# Mutating a minibinder against a probable molybdenum cofactor guanylyltransferase

Target, a probable molybdenum cofactor guanylyltransferase from Bacillaceae: MKISGVVLAGGQSSRYGKPKMFEQYNGVPFYQHSVNALVTSGVSPVYIVTNESIASHFQPLQAEVLLEKEQHKGPLYALSYAFEEINHADWLFVLAADIPFVSKEFVNTLLNQISRSEVDAIIPVSGDRLQPLLALYHKRCYHVAKDLLSKGEKSMKPLLQKVKTKSLSFPEDQKDFININYQIDWENEQR

Starting binder: MPVKEHIFTYGELIRKVKEALGDLADAEDWDEEDKRRVFAYLVEELGMSEQDARQFIRFMTDDDL

The predicted pose of the binder on its target:
């Protein structure tokens, strides 16, 4: 069973005029925190899926950059592209690029679920909210995702409607799910 | 870290809800009364836990998925 890591880094989210995934927490870019959580949990190889317009800003350690053929097409396209390019993997461990508190303990918790049931996706729930961009996807999802894209879908919801999903409940305040834009007060005070 | 696991196909639940609540609007247009009707059906008729019913309603109404 082969499990590869994918950091989805093709989004257009900005903070002070630049993508937030290049901002640092403890001296490490947000995207590298995601790479580190995967690598320290033994997930290899790890890929950063991004686009040509921002690719030059990445200086990753222990990850390879993959360039989407079309930019700004949404997370469903990025997942489908990742499966197409990483065709040797049975599972992709997907992480967003803007979750600087994600941990190896969280990654290991999800990895431990792979052998316990026959499902197409393993997706955490923080409180009552599904977190599809901190999740495991089996290669069986690829053909479903491609079909949905051909019908004009761009979001993860239609995929999750069609595949067999295992959800795992976590406390609402679990730090791994904190997206920095939703948690930081950007007051102009001294740091 | 305590976790609970739930395995289901959301598409099957959607079909059951639509069949049972035939006058229900599309999920992006559910008001609070629609959500209460769906919740009651899931818990009382299908025997789902309240947590699972809330998760389903959140899945159906969350625009960020």
């Amino acid at each position: 069973m082969k499990i590869s890591g994918v950091v989805l880094a093709g989004g257009q989210s900005s903070r002070y005029g630049k993508p937030k995934m290049f901002e640092q927490y403890n001296g490490v870019p947000f995207y590298q925190h995601s790479v580190n959580a995967l690598v320290t949990s033994g997930v290899s190889p790890v890929y950063i899926v991004t686009n040509e317009s921002i690719a030059s800003h990445f200086q990753p350690l222990q990850a390879e950059v993959l360039l989407e053929k079309e930019q700004h097409k949404g997370p469903l396209y990025a997942l489908s592209y990742a499966f197409e390019e990483i065709n040797h993997a049975d599972w992709l461990f997907v992480l967003a690029a803007d979750i600087p508190f994600v941990s190896k303990e969280f990654v290991n918790t999800l990895l431990n679920q792979i052998s316990r049931s026959e499902v197409d996706a393993i997706i955490p729930v923080s409180g009552d909210r599904l977190q599809p961009l901190l999740a495991l996807y089996h290669k069986r999802c690829y053909h479903v995702a491609k079909d949905l894209l051909s019908k004009g879908e761009k979001s993860m919801k239609p995929l999750l409607q069609k595949v067999k999903t295992k959800s795992l409940s976590f406390p609402e305040d679990q730090k791994d799910f904190i997206n920095i834009n939703y948690q930081i007060d950007w007051e102009n005070e001294q740091r | 870290m305590p976790v609970k696991e739930h395995i289901f196909t959301y598409g099957e639940l959607i079909r059951k809800v639509k069949e049972a609540l035939g006058d229900l609007a599309d999920a992006e247009d559910w008001d609070e009364e629609d959500k209460r009707r769906v919740f009651a059906y899931l818990v009382e008729e299908l025997g789902m836990s309240e947590q699972d019913a809330r998760q389903f309603i959140r899945f159906m109404t969350d625009d960020d998925l």

The binder has 65 residues, so every higher residue number belongs to the target. The site combines nonpolar side chains (V125, L130, P132, L160) with acidic D128, basic R129, K157, K162 and K164, and polar Q161. The starting binder's fourth helix and tail cover the nonpolar patch, while its N-terminal segment makes backbone hydrogen bonds to the target strand carrying T165, S167 and S169.

All structures and binding effects here are computed, and none has been tested experimentally. Each step is compared with the parent, the best design up to that point.

## Step 1: I14->V + Q51->R + D62->G

Q: Is I14->V + Q51->R + D62->G predicted to hurt or help binding?

A: It is predicted to hurt, so the parent stays. In the parent, I14 rests against target Q161, Q51 hydrogen-bonds to S169, and D62 forms a salt bridge with R129. The variant cannot be placed reliably. Glycine cannot make that salt bridge and may loosen the tail, but any of the three mutations could be responsible.

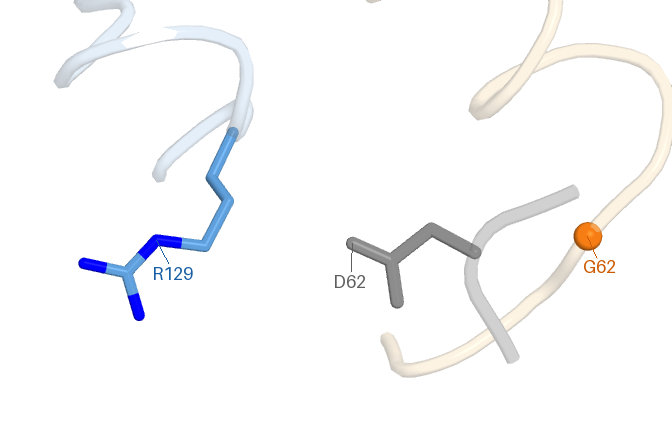
D62->G beside target R129, with the old side chain gray, the new one orange and the target's residues blue. Throughout, dashed lines are the polar contacts of just the one model drawn; a bond that most other predictions lack is treated as absent in the text.

## Step 2: K4->L

Q: True or false: K4->L is predicted to outperform the parent.

A: False, the two are predicted to tie, and the parent stays. Binder K4 bonds to target S169 through its backbone, which may explain why the side chain matters little. The variant's pose is uncertain, however, so the bond's fate is unknown.

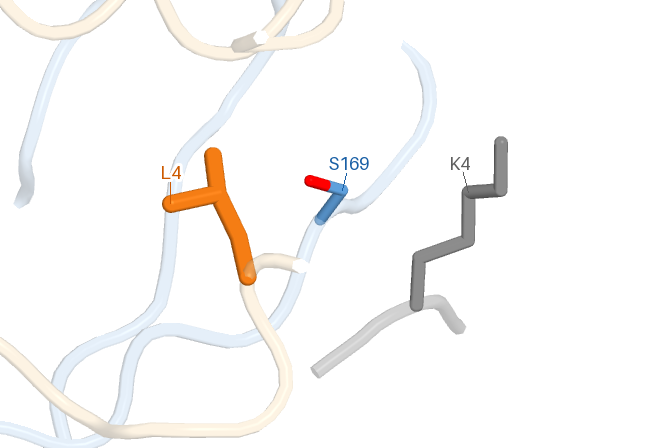
K4->L near target S169, with the variant laid onto the parent's pose.

## Step 3: I7->T

Q: How is I7->T expected to change the interaction?

A: It is expected to make little difference, and is not kept. Binder I7 leans on target K166, whereas the smaller threonine finds no lasting partner. Elsewhere, binder Q55 gains contact with D128. The isoleucine's packing appears dispensable.

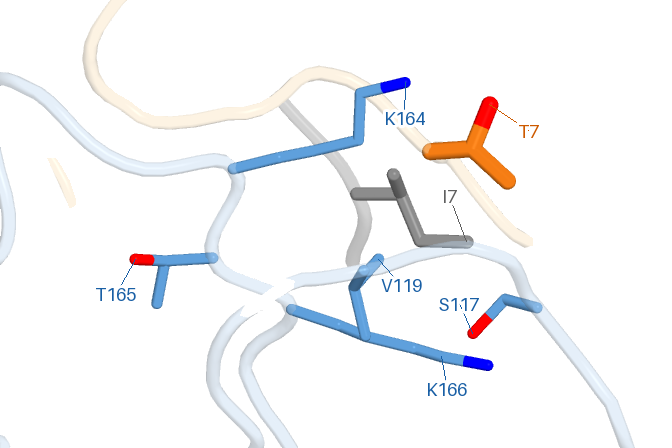
I7->T with target V119, K164, T165 and K166.

## Step 4: R54->K + F59->L + L65->F

Q: Does R54->K + F59->L + L65->F show enhanced predicted affinity?

A: No, predicted affinity is diminished, and the parent stays. Binder R54 forms a salt bridge with target D128, F59 nestles among L130, K157, L160 and Q161, and L65 touches L130, P132 and K157. No dependable pose emerges for the variant. Shrinking one nonpolar side chain and enlarging another may spoil the fit around L130, though the mutations are not separated here.

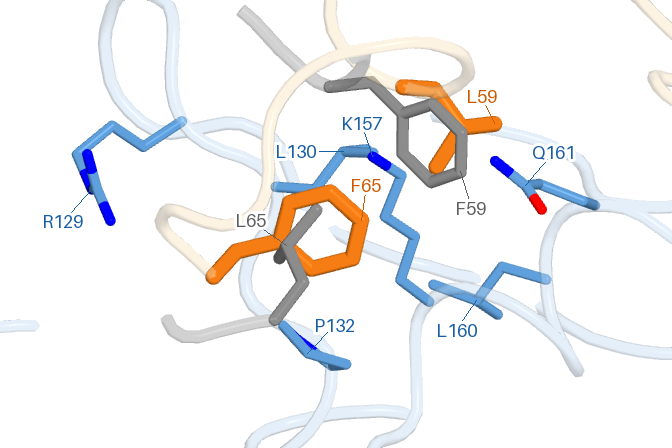
L65->F and F59->L among target L130, P132, K157, L160 and Q161.

## Step 5: M60->V

Q: My budget covers only variants predicted to improve binding. Does M60->V qualify?

A: It doesn't; predicted binding is flat, so the parent stays. This fourth-helix position hydrogen-bonds to target K157 through its backbone, and valine does the same. Binder T9 gains contact with K162 while V3 loses F170, with no evident net effect.

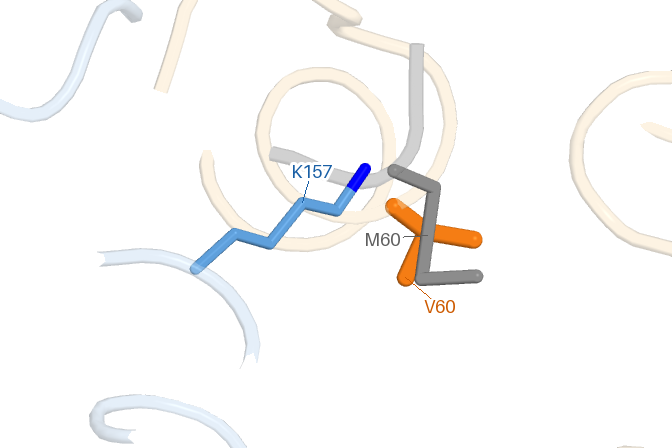
M60->V beside target K157.

## Step 6: K4->L + Q55->V + M60->W

Q: Would you kindly say whether K4->L + Q55->V + M60->W is predicted to improve on the parent?

A: Yes, a large predicted improvement, and it becomes the parent. Binder Q55 touches only target V125, whereas V55 fits against V125, D128 and L130. A compact nonpolar side chain plausibly suits this patch better than an amide.

Position 60 exchanges its backbone bond to K157 for tryptophan packing against Q161, and position 4 loses its bond to S169. Binder Q51 and R54 also gain contacts with D128. This step alone cannot divide the credit.

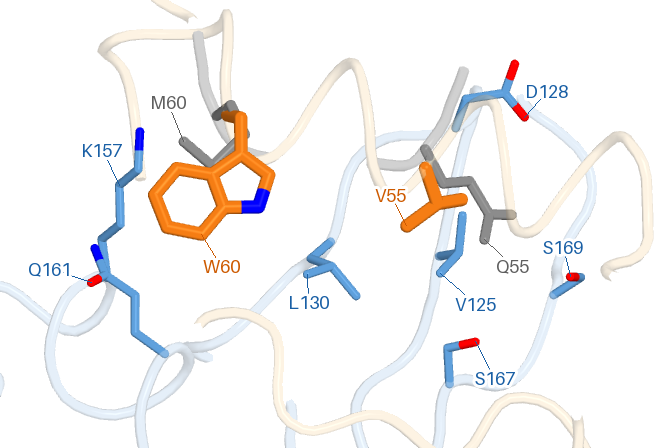
Q55->V and M60->W with target V125, D128, L130, K157 and Q161.

## Step 7: R54->K

Q: Is R54->K predicted to hurt or help binding?

A: Neither, by prediction, so arginine stays. Lysine only grazes target D128, giving up arginine's salt bridge, and binder Q51 rearranges its hydrogen bonds. Binder R58, one helical turn away, now pairs with D128, which may compensate.

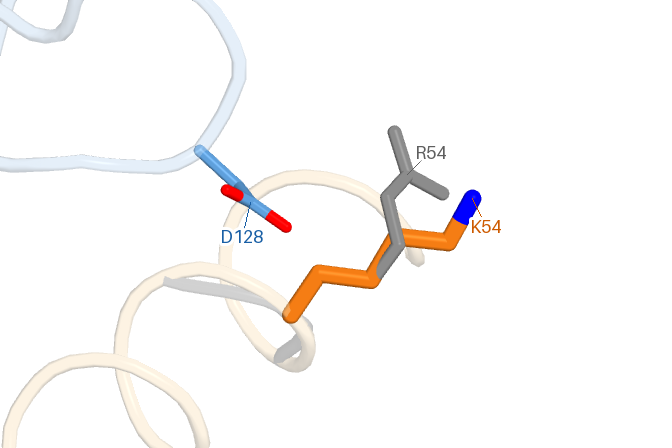
R54->K beside target D128.

## Step 8: H6->R + V55->Q

Q: True or false: H6->R + V55->Q is predicted to outperform the parent.

A: False, it is predicted to underperform by a wide margin and is dropped. In the parent, H6 makes a backbone bond with target S167, and V55 sits against V125, D128 and L130. The variant has no trustworthy pose. Returning a polar group to the nonpolar patch is a likely cause, although H6->R may contribute.

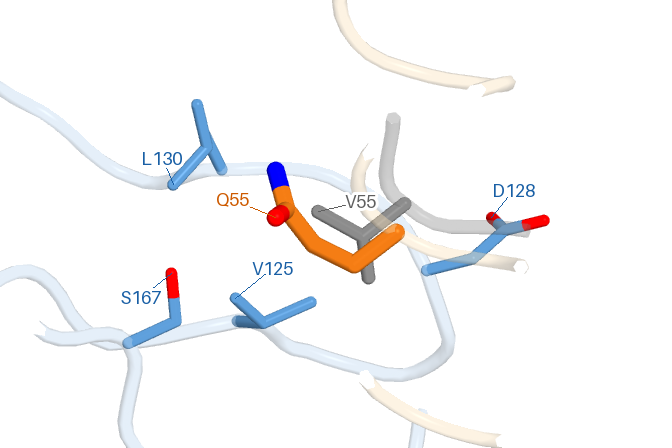
V55->Q with target V125, D128, L130 and S167.

## Step 9: V3->E + G11->E

Q: How is V3->E + G11->E expected to change the interaction?

A: It is expected to strengthen it, and both mutations carry forward. In the second helix, E11 keeps glycine's backbone bond to target Q161 and adds a salt bridge with K162. Position 3 has no stable contact before or after, so E11 is the likelier contributor, though it is not tested alone.

Nearby, binder Y10 gains a backbone bond to Q161 and T9 reaches K164, while H6 and F8 lose their backbone bonds to the target strand.

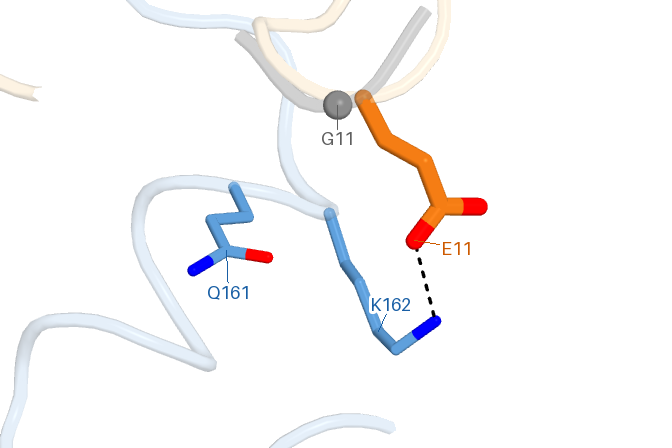
G11->E with target Q161 and K162.

## Step 10: T9->V + V55->Q

Q: Does T9->V + V55->Q show enhanced predicted affinity?

A: No, predicted affinity is diminished, and the parent stays. Binder loop position 9 loses target V163. Q55 gains a hydrogen bond to S167 but loses L130. The binder shifts and regains the strand bonds of H6 and F8, which suggests that these polar contacts do not make up for the lost packing.

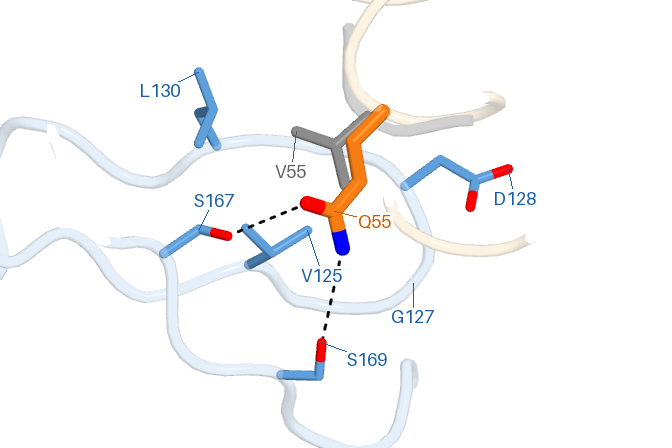
V55->Q among target V125, D128, L130, S167 and S169.

## Step 11: I7->E + T9->Y + Q51->H

Q: I can fund only predicted gains in binding. Does I7->E + T9->Y + Q51->H qualify?

A: It doesn't; predicted binding goes down, so the parent stays. E7 adds a salt bridge with target K164, but Y9 loses K162, and H51 bonds to S169 instead of D128. The pose shifts, and binder Y10 loses its backbone bond to Q161. Bulky tyrosine may fit the loop poorly, though no single cause is isolated.

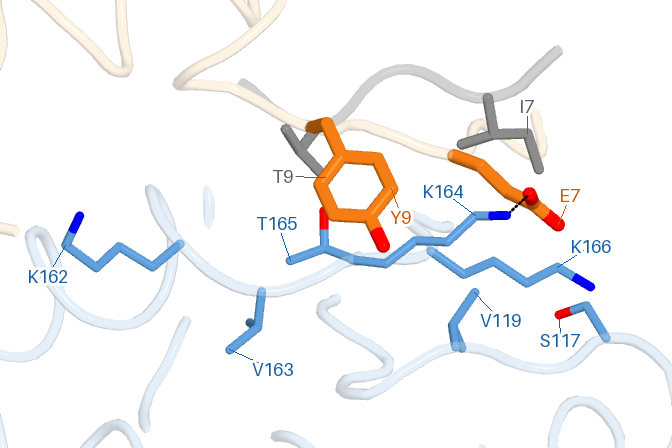
I7->E and T9->Y with target V119, K162, V163, K164 and K166, the old binder laid onto the new pose.

## Step 12: F8->T + L42->A

Q: Could you tell me whether F8->T + L42->A is predicted to be an improvement?

A: No, it is predicted to be roughly equal, and is not kept. Binder F8 has no steady partner in this parent, and T8 merely brushes target V163, K164 and T165. Position 42, in the third helix, stays out of the interface, so little is apparently at stake.

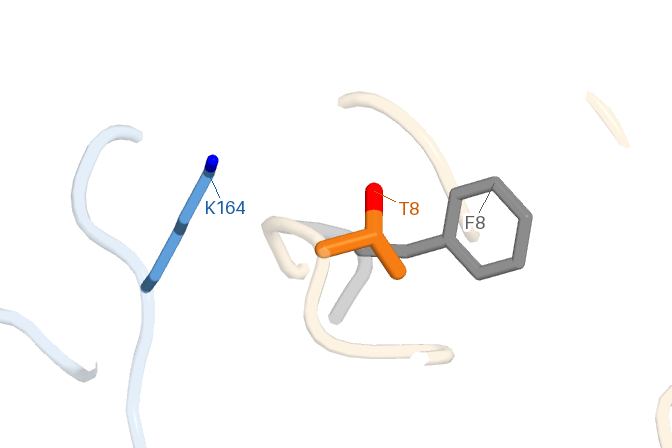
F8->T near target K164.

## Step 13: A40->R + Q51->E

Q: Is A40->R + Q51->E predicted to hurt or help binding?

A: Neither; predicted binding is similar, and the parent stays. Position 40 makes no lasting target contact either way. E51 loses glutamine's hydrogen bond to target D128, as might be expected between two acids, and only skims S169. That bond seems to contribute little.

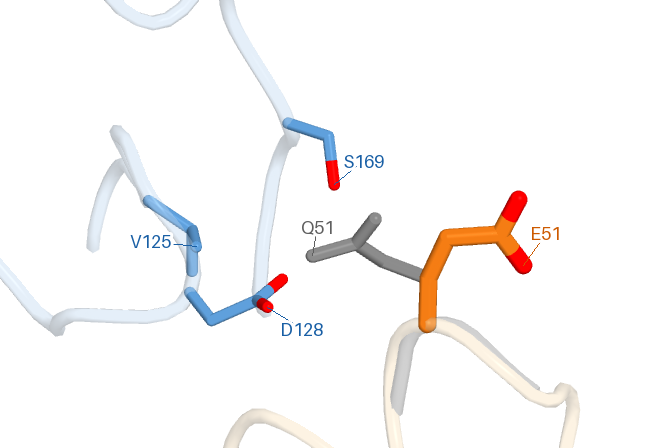
Q51->E with target V125, D128 and S169.

## Step 14: V55->Q

Q: True or false: V55->Q alone is predicted to outperform the parent.

A: False, it is predicted to bind far more weakly, so valine stays. V55 lies against target V125, D128 and L130, and with glutamine the binder cannot be placed with confidence. This isolates position 55, supporting the inference that its nonpolar fit drives much of the change in steps 6, 8 and 10.

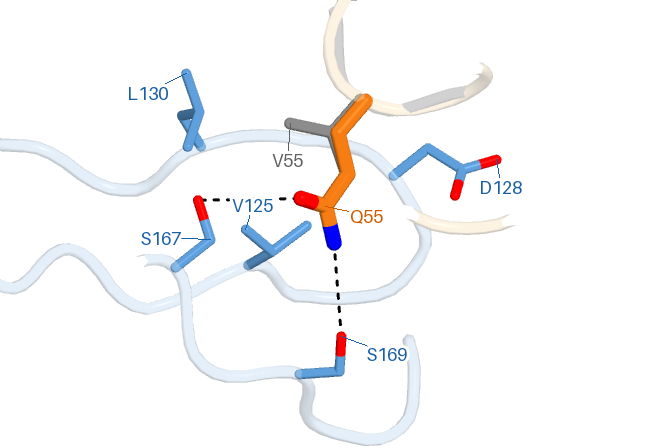
V55->Q with target V125, D128, L130, S167 and S169.

## Step 15: T61->E

Q: How is T61->E expected to change the interaction?

A: It is expected to strengthen it, and the mutation is kept. Neither residue at this fourth-helix position steadily touches the target, so contacts do not explain the gain. Longer-range attraction to the site's basic residues is one possibility.

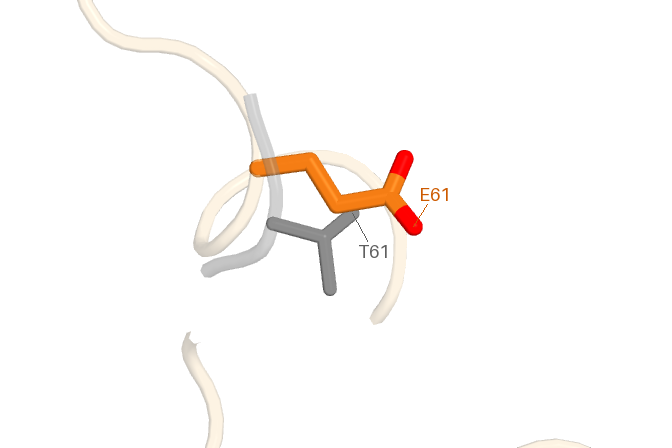
T61->E, with no target residue close enough to be drawn.

## The resulting design

The best design carries V3->E + K4->L + G11->E + Q55->V + M60->W + T61->E. It is predicted to bind far better than the start, with a confidently modelled interface.

Final binder: MPELEHIFTYEELIRKVKEALGDLADAEDWDEEDKRRVFAYLVEELGMSEQDARVFIRFWEDDDL

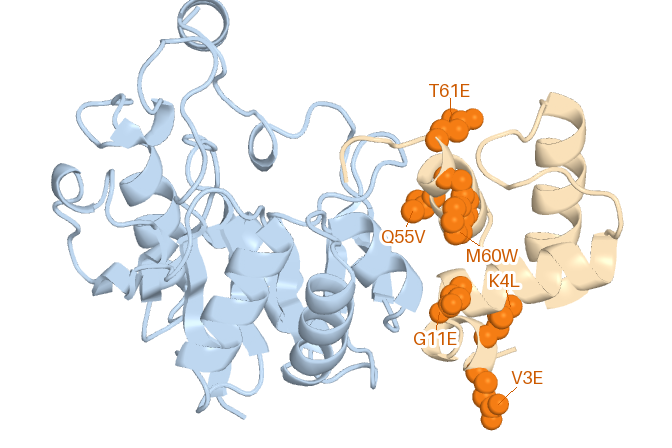
The whole final complex, with the target pale blue, the binder pale orange and side chains that differ from the start as orange spheres.

## What this target wants

The predictions most clearly favor compact, nonpolar valine at binder position 55, against target V125 and L130. F59 and L65 extend that packing, and W60 lies against Q161, although their separate contributions are unresolved.

Around this core, the favored design matches charges: binder E11 with target K162, D62 with R129, and R54 with D128, though lysine is tolerated at 54. Glutamate is also favored at 61, without direct contact. Small T9 sits against target K162, V163 and K164, while the backbones of Y10 and E11 hold Q161.

Above all, the predictions argue against glutamine at 55. More tentatively, because these mutations come in groups, they discourage removing D62, exchanging the side chains at 59 and 65, or replacing T9 with valine or tyrosine.